Editing an antibody Fv against a bacterial biotin carboxyl carrier protein

The target is the biotin carboxyl carrier protein subunit of a bacterial acetyl-CoA carboxylase.

Target sequence: MGNLVSPLAGNVWKINVSVGDVVEMDDEVIILEALKMETPIYASDAGTVVKIAVKEGESVSEDQVLVVIE

Starting Fv, with VH and VL each numbered sequentially from its first residue: VH: QVQLQESGPGLVAPSQSLSITCTVSGFSLTRRNVNWVRQPPGKGLEWLGMIDKDGDASYNSALKSRLSISKDNSKSQVFLKMNSLHTDDTARYYCAREIQGALAYWGQGTTLTVSS VL: DIVLTQSPASLSASVGETVTITCRASGNIFKMLAWYQQKQGKSPQLLVYSASKLADGVPSRFSGSGSGTQYSLKINSLQPEDFGSYYCQHSLGYPYTFGGGTKLEIK

Co-folded model of the target and the binder:
């Protein structure tokens, strides 16, 4: 079970995936708003999205789980 | 086999507009972001902008009033337009595919000369 | 915008030496940094991404390191083919920016 975590504190600006989507490594999964910038968060491995642990507009911390990919 | 190839006019006069096409293969523009970078002769690399998988573009802060990036997903083409050209815009123009924020695949570039 | 300051702007070194090129960011970029090599007349080539991960096909004598605002590219046992220019680039968010470059000359 692979967790995609946030590399920094920020707000979830856009979620580009839904549960059940098949992603490839390097697919853009989430965009954060952090430090007045839009920071793309990319899949680190291929797999299927089994859980989205955050909502658009939510504040997240460094290392918080964003998406689970299996 | 990811490939990117730039094509442009080569020589243009000042105050005119530039239009460069990046033709890609080996990946879908609906899944990957494409960036534009230029390099004036003998100088460093300058990031110009990008277009994301959804067709939204971001631009170099100093140039954004003159730049427009668009794409045609079905033709696998990305377009760079720059208005109001100066001789300072003389450079080699590259398109590149982004991976993890890094520009992993580059075209060979096309040279633009702006001369009166 | 994040400003990247590379140093040195140029250096000369002999084959077999070890060199280090630095890149300082104007703010924390959370290891979202890439390094490129460009040989004269060629397109840039990715060497390192995510501060320390080698791109495919890059010799193990190249290594990247750093965190926060301070980053380095190290080249162990320089070879004649390592001559060229080196650039850092951040990807914290758009707009991306490049460092000013480092020209490496082999004696």
């Amino acid at each position: 079970m692979g967790n995609l975590v946030s590399p920094l504190a920020g707000n979830v600006w856009k979620i580009n995936v839904s549960v059940g989507d098949v992603v490839e490594m390097d697919d853009e999964v989430i965009i954060l708003e952090a430090l007045k910038m839009e920071t793309p968060i990319y899949a680190s491995d291929a797999g299927t999205v089994v859980k989205i642990a955050v909502k658009e507009g939510e504040s997240v911390s460094e290392d918080q789980v964003l998406v689970v990919i299996e | 086999q990811v490939q990117l190839q730039e094509s442009g006019p080569g020589l243009v006069a000042p105050s005119q507009s530039l239009s460069i096409t990046c033709t890609v293969s080996g990946f879908s523009l609906t899944r990957r972001n494409v960036n534009w970078v230029r390099q004036p002769p003998g100088k460093g690399l300058e990031w110009l902008g990008m277009i994301d998988k959804d067709g939204d573009a971001s631009y170099n802060s100093a140039l954004k009033s003159r730049l427009s990036i668009s794409k045609d997903n079905s033709k696998s083409q990305v377009f760079l337009k720059m208005n109001s050209l100066h001789t300072d815009d003389t450079a080699r123009y590259y398109c590149a595919r982004e991976i993890q924020g890094a520009l992993a695949y580059w075209g060979q570039g096309t040279t633009l000369t702006v001369s009166s | 915008d994040i400003v990247l300051t590379q140093s040195p702007a140029s250096l000369s070194a002999s084959v077999g030496e070890t060199v280090t090129i630095t890149c300082r960011a104007s703010g924390n970029i959370f290891k979202m940094l890439a390094w490129y090599q460009q040989k004269q007349g060629k397109s840039p080539q990715l060497l390192v991404y995510s501060a320390s991960k080698l791109a495919d096909g890059v010799p193990s004598r190249f290594s990247g390191s750093g965190s926060g605002t301070q980053y380095s590219l190290k080249i162990n046992s320089l070879q004649p083919e390592d001559f060229g220019s080196y650039y850092c680039q951040h990807s914290l968010g758009y707009p991306y920016t490049f460092g000013g470059g480092t020209k490496l000359e082999i004696k």

Every structure and every effect on binding described here comes from calculation rather than from experiment.

We begin with VH D56→K + VH I99→F, and predicted binding is improved. In CDR-H2, VH D56 has no lasting contact with the target, whereas lysine there forms a salt bridge with target E38. In CDR-H3, VH I99 rests against target D26, and the larger phenylalanine covers target M25 as well. Nearby, VH R32 gains a salt bridge to D26 and the backbone of VH Q100 gains a hydrogen bond to it, although VL F30 loses target L35. Both edits make chemical sense, since one complements a charge and the other lays a ring against a methionine, but we cannot divide the credit. Both go into the parent sequence, the best design so far, against which each new candidate is compared.

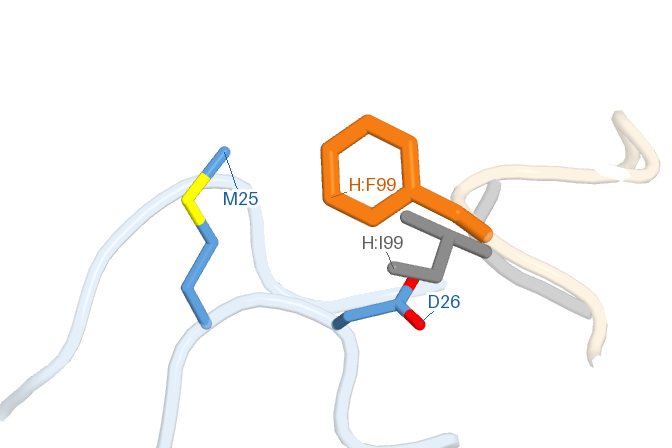
VH I99→F beside target M25 and D26, with the old side chain in gray, the new one in orange and target residues in blue. Each close-up shows one of several predicted models, with close polar atoms joined by dashes; a bond that most other predictions lack is treated as absent in the text.

The next candidate, VL G93→N, scores below the parent sequence. This CDR-L3 glycine only grazes target M37, E38 and T39. Asparagine settles against M37, and VH N33 picks up a hydrogen bond to target Y42. However, the salt bridges from VH R32 to target D26 and from VH D54 to target K14 disappear, as does a close approach of like charges between VH K53 and K14. Changes so far from the edit suggest that a side chain here shifts the way the Fv sits. Glycine stays.

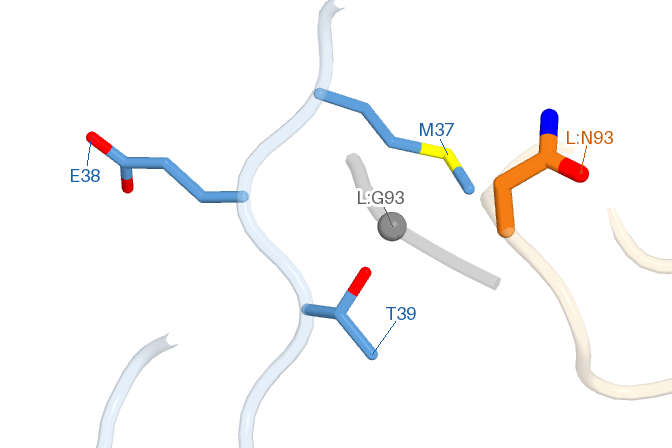
VL G93→N with target M37, E38 and T39.

With VH E98→V, the modelled interaction gets stronger. The CDR-H3 glutamate makes a hydrogen bond to target Y42, while valine only brushes Y42 and D26. Elsewhere, VL F30 regains target L35. Why would giving up a hydrogen bond help? The likely reason is that it removes a negative charge from the neighborhood of target D26, on an already acidic surface. Valine is carried forward.

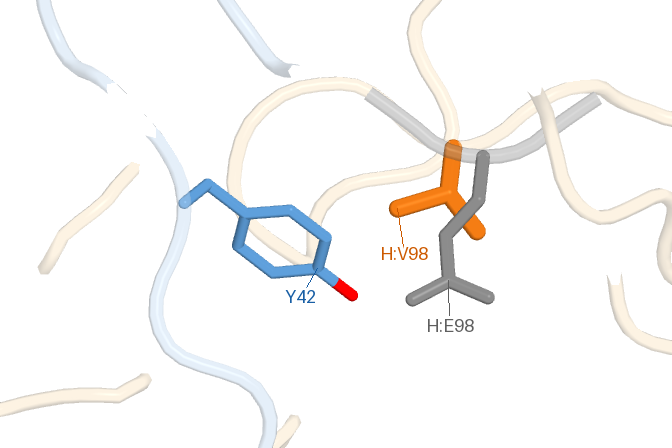
VH E98→V with target Y42.

VH R32→K + VL N28→Y is disfavored by the calculation. From CDR-H1, VH R32 forms salt bridges with target E24, D26 and D27, lies against D26 and donates a hydrogen bond to the backbone of M25. Lysine keeps the links to E24, D27 and M25 but lets go of D26. In CDR-L1, the tyrosine makes as little contact with target L35 as the asparagine does, and VH V98 moves closer against target Y42. Arginine's broad guanidinium group probably spans this acidic loop better than lysine's amine can, though the VL edit may share the blame. Neither edit is kept.

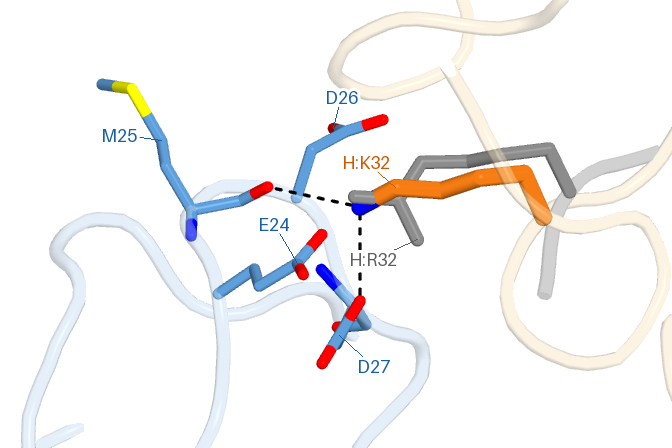
VH R32→K with target E24, M25, D26 and D27.

For VH D54→E + VH G101→M, predicted binding is sharply reduced. In CDR-H2, VH D54 has only marginal contact with target K14 in this comparison, and the longer glutamate makes a salt bridge with it. In CDR-H3, methionine presses against target I41 and Y42, where glycine just skims Y42. Both changes look like gains, so the contacts do not explain the result. Perhaps the loop needs glycine's flexibility or small size, but the pair cannot establish that. The parent sequence stands.

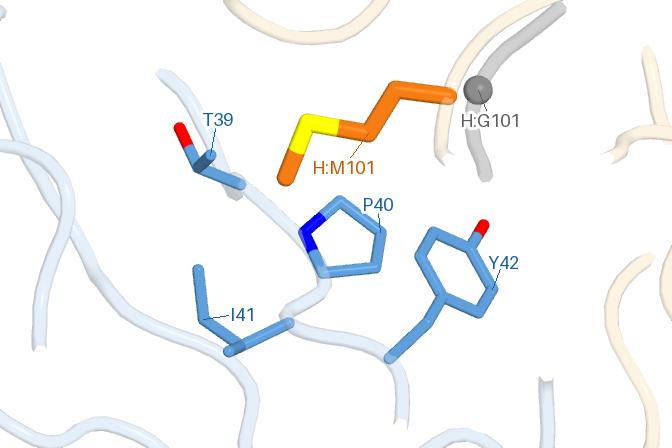
VH G101→M with target T39, P40, I41 and Y42.

In CDR-L3, VL L92→Y + VL Y96→N makes the modelled interaction weaker. VL L92 sits against target M37, and its backbone forms a hydrogen bond with target T39. Tyrosine keeps M37, reaches L8 and bonds to the backbone of target A34, but the T39 bond is gone. Asparagine at VL 96 gives up a faint contact with target Y42. Meanwhile, VH V98 gains contact with Y42 and VL F30 loses target L35. The bulkier ring may disturb a fit that leucine allows, or the missing Y96 may matter. We discard both edits.

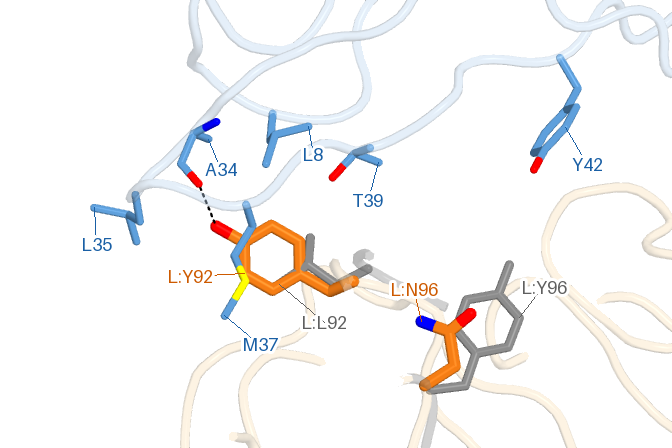
VL L92→Y + VL Y96→N with target L8, A34, L35, M37, T39 and Y42.

VH F99→I + VL G93→A scores far below the parent sequence. Returning to isoleucine keeps the contact with target D26 but uncovers M25. Alanine at VL 93 leans on target M37, as asparagine does. The result fits a preference for the ring at VH 99 and for glycine at VL 93, without telling us how much each contributes. Neither edit goes forward.

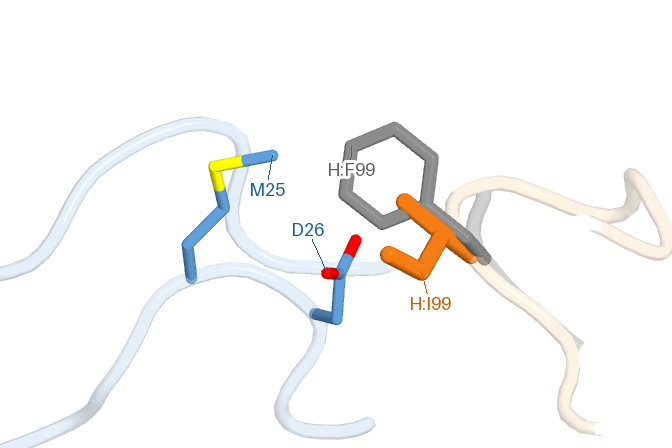
VH F99→I with target M25 and D26.

Now take VH N33→D + VH V98→R, which is favored by the calculation. Where valine hardly reaches target D26 or Y42, arginine forms a salt bridge with D26, lies against Y42 and makes a hydrogen bond to it. In CDR-H1, VH N33 is at the fringe of target E28, and the aspartate has no stable contact. The gain comes despite the loss of salt bridges from VH K56 to target E38 and from VH R97 to D26. Arginine is the likelier cause, since the progression at VH 98 from negative to neutral to positive suits an acidic neighbor, but it is not tested alone. Both edits enter the parent sequence.

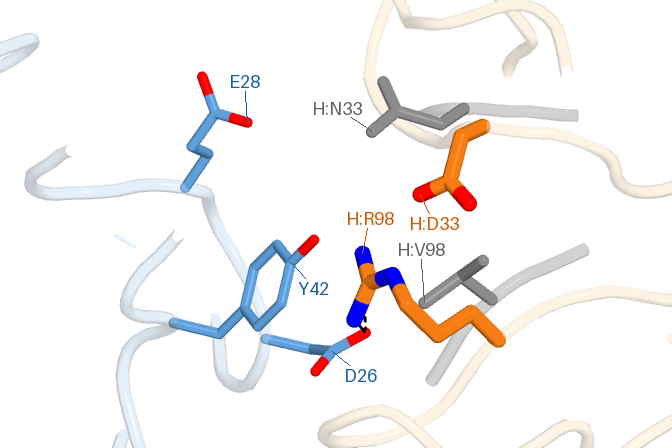
VH N33→D + VH V98→R with target D26, E28 and Y42.

On its own, VL F30→L reduces predicted binding. In CDR-L1, phenylalanine and leucine each contact target L8 and L35, and with leucine in place VL L92 also reaches L35. The list of partners therefore does not account for the loss. A reasonable inference is that the broad ring covers this hydrophobic patch more fully than a smaller, branched side chain. Phenylalanine remains.

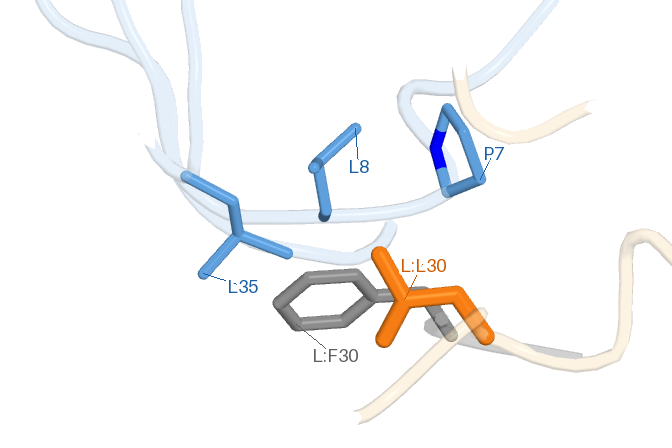
VL F30→L with target P7, L8 and L35.

The candidate VL L92→D + VL Y94→K is strongly disfavored by the calculation. In the parent sequence, VL L92 holds target M37 and T39, while VL Y94 lightly touches M37, E38 and Y42. After the edits, the model finds no reliable placement of the Fv on the target, so we have no new contacts to read. Putting a charge against a methionine, in place of a leucine, is plausibly costly, although the lysine could also contribute. Both edits are dropped.

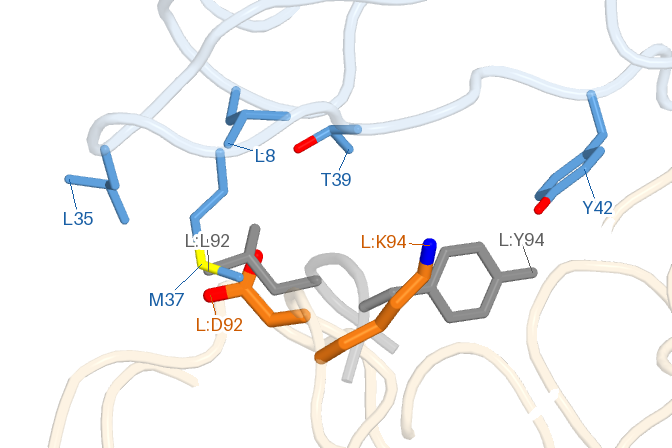
VL L92→D + VL Y94→K with target L8, L35, M37, T39 and Y42.

With VH S58→A + VH A102→G, predicted binding is essentially unchanged. Neither position, in CDR-H2 and CDR-H3 respectively, makes a persistent contact with the target before or after. VH K53 comes to rest against target E28, with no evident benefit. We keep the parent sequence.

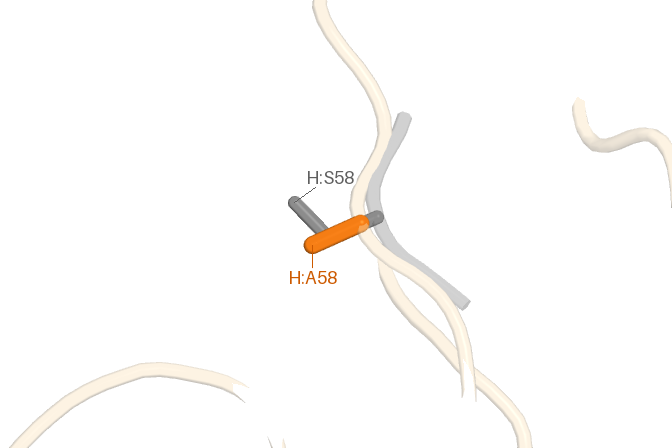
VH S58→A, with no target residue near enough to be drawn.

The modelled interaction gets weaker with VH R32→T + VH G101→E. Threonine is short and uncharged, so it gives up arginine's salt bridges to target E24 and D27 and its hydrogen bond to the M25 backbone, leaving only a glancing contact with D26. Glutamate at VH 101 finds no partner and adds negative charge near an acidic surface. VH K53 again meets target E28. Losing the arginine is a natural explanation, consistent with the lysine candidate, but neither comparison isolates it. The edits are set aside.

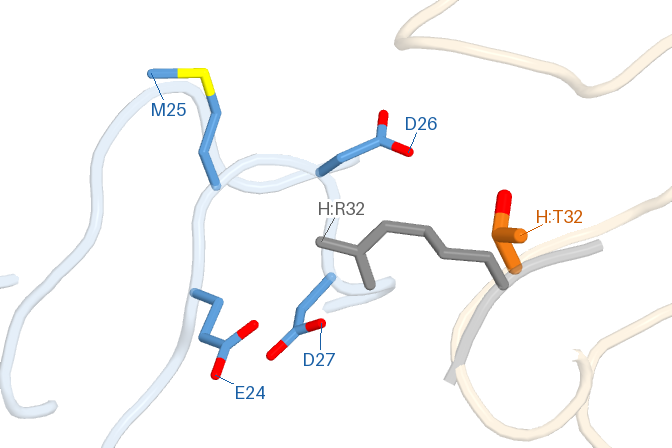
VH R32→T with target E24, M25, D26 and D27.

Tested alone, VH A102→G scores about level with the parent sequence. Neither alanine nor glycine engages the target, and the contact between VH K53 and target E28 reappears. This methyl group seems to matter little, and alanine is retained.

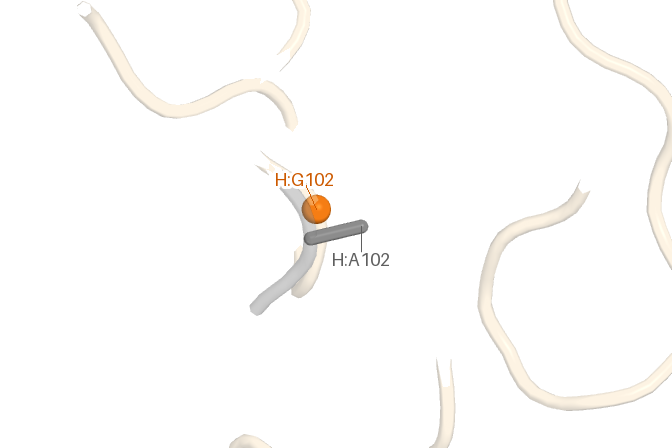
VH A102→G, with no target residue within drawing range.

VH S58→A by itself leaves predicted binding about where it is. Serine and alanine both stay clear of the target. Together with the VH 102 result, this indicates that the neutral pair is not hiding a gain cancelled by a loss. Serine stays.

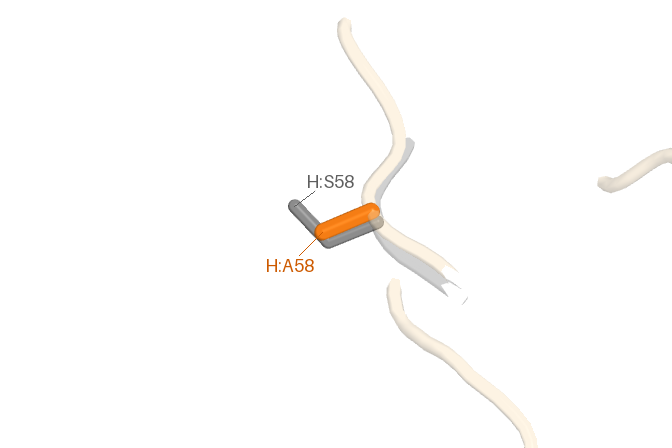
VH S58→A, with no target residue close enough to show.

VH R31→K + VH F99→I scores below the parent sequence. In CDR-H1, VH R31 lies along target E24 and forms salt bridges with E24 and D27, whereas lysine keeps only the bridge to E24. Isoleucine at VH 99 loses target M25 and now scarcely meets D26, and VH R98 loses its hydrogen bond to target Y42. Each edit loosens the hold on the same target loop, so either could be responsible. Neither is adopted.

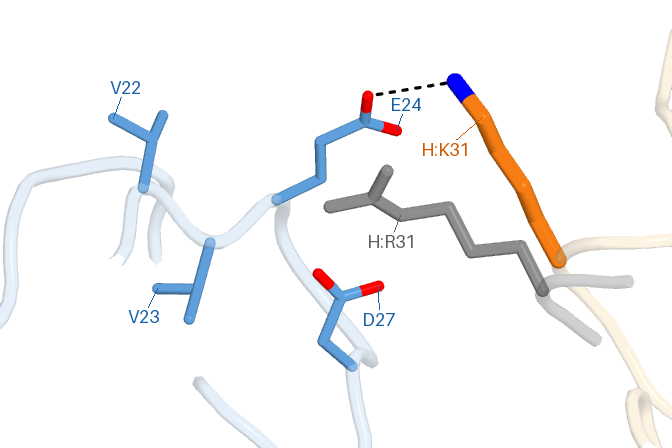
VH R31→K with target V22, V23, E24 and D27.

For VH K53→F, the calculation shows no clear preference. The CDR-H2 lysine has only a passing contact with target E28, and phenylalanine sits more closely against it. A ring offers little to a carboxylate, which may be why the added contact brings no predicted gain. The parent sequence is kept.

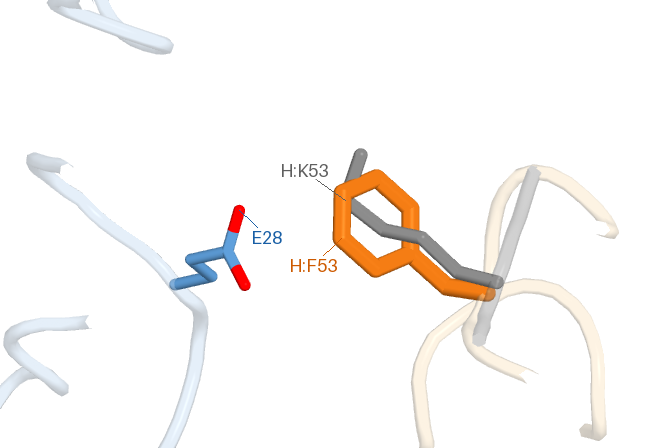
VH K53→F with target E28.

The best design overall is therefore the one reached with VH N33→D + VH V98→R. Relative to the start, it carries VH N33→D + VH D56→K + VH E98→R + VH I99→F, with VL unchanged. It scores far above the starting Fv, and its interface is predicted with confidence.

Final sequence: VH: QVQLQESGPGLVAPSQSLSITCTVSGFSLTRRDVNWVRQPPGKGLEWLGMIDKDGKASYNSALKSRLSISKDNSKSQVFLKMNSLHTDDTARYYCARRFQGALAYWGQGTTLTVSS VL: DIVLTQSPASLSASVGETVTITCRASGNIFKMLAWYQQKQGKSPQLLVYSASKLADGVPSRFSGSGSGTQYSLKINSLQPEDFGSYYCQHSLGYPYTFGGGTKLEIK

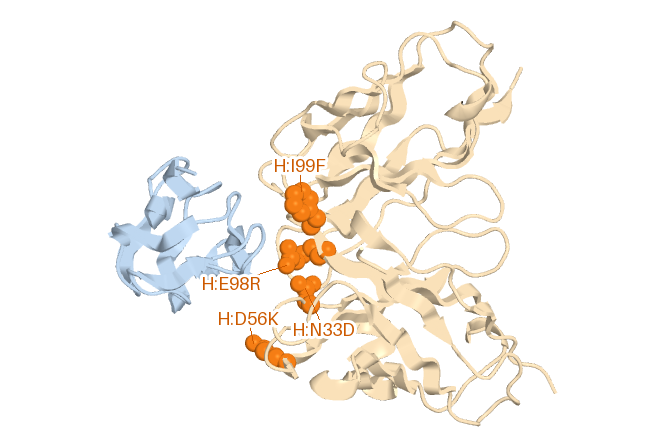
The whole final complex, with the target in pale blue, the binder in pale orange and side chains that differ from the start as orange spheres.

So what does this target want? Around its acidic loop, E24 to D27, the predictions favor long, positively charged side chains. VH R31 and R32 engage target E24 and D27, and VH R98 links target D26 and Y42. Beside them, the aromatic VH F99 covers target M25 and D26, and the polar VH Q100 forms hydrogen bonds with D26 and the backbone of target A43. VH D33 and K56 arrive alongside other edits and make no steady contact in the final model, so their value is unproven.

On the hydrophobic part of the site, the predictions favor nonpolar VL residues: a ring at F30 against target L8 and L35, M32 against target P7 and T39, and L92 against target M37 with its backbone bonded to T39.

The clearest things to avoid, each disfavored in a single-edit comparison, are glutamate at VH 98, asparagine at VL 93 and leucine at VL 30. Paired edits also argue, less directly, against replacing the CDR-H1 arginines, shrinking VH F99, putting tyrosine or aspartate at VL 92, or giving up glycine at VH 101. The edits tried at VH 53, 58 and 102 make little predicted difference. Across these candidates, an added contact is not enough in itself, and the predictions favor matching the target's charge and shape while preserving the contacts already in place.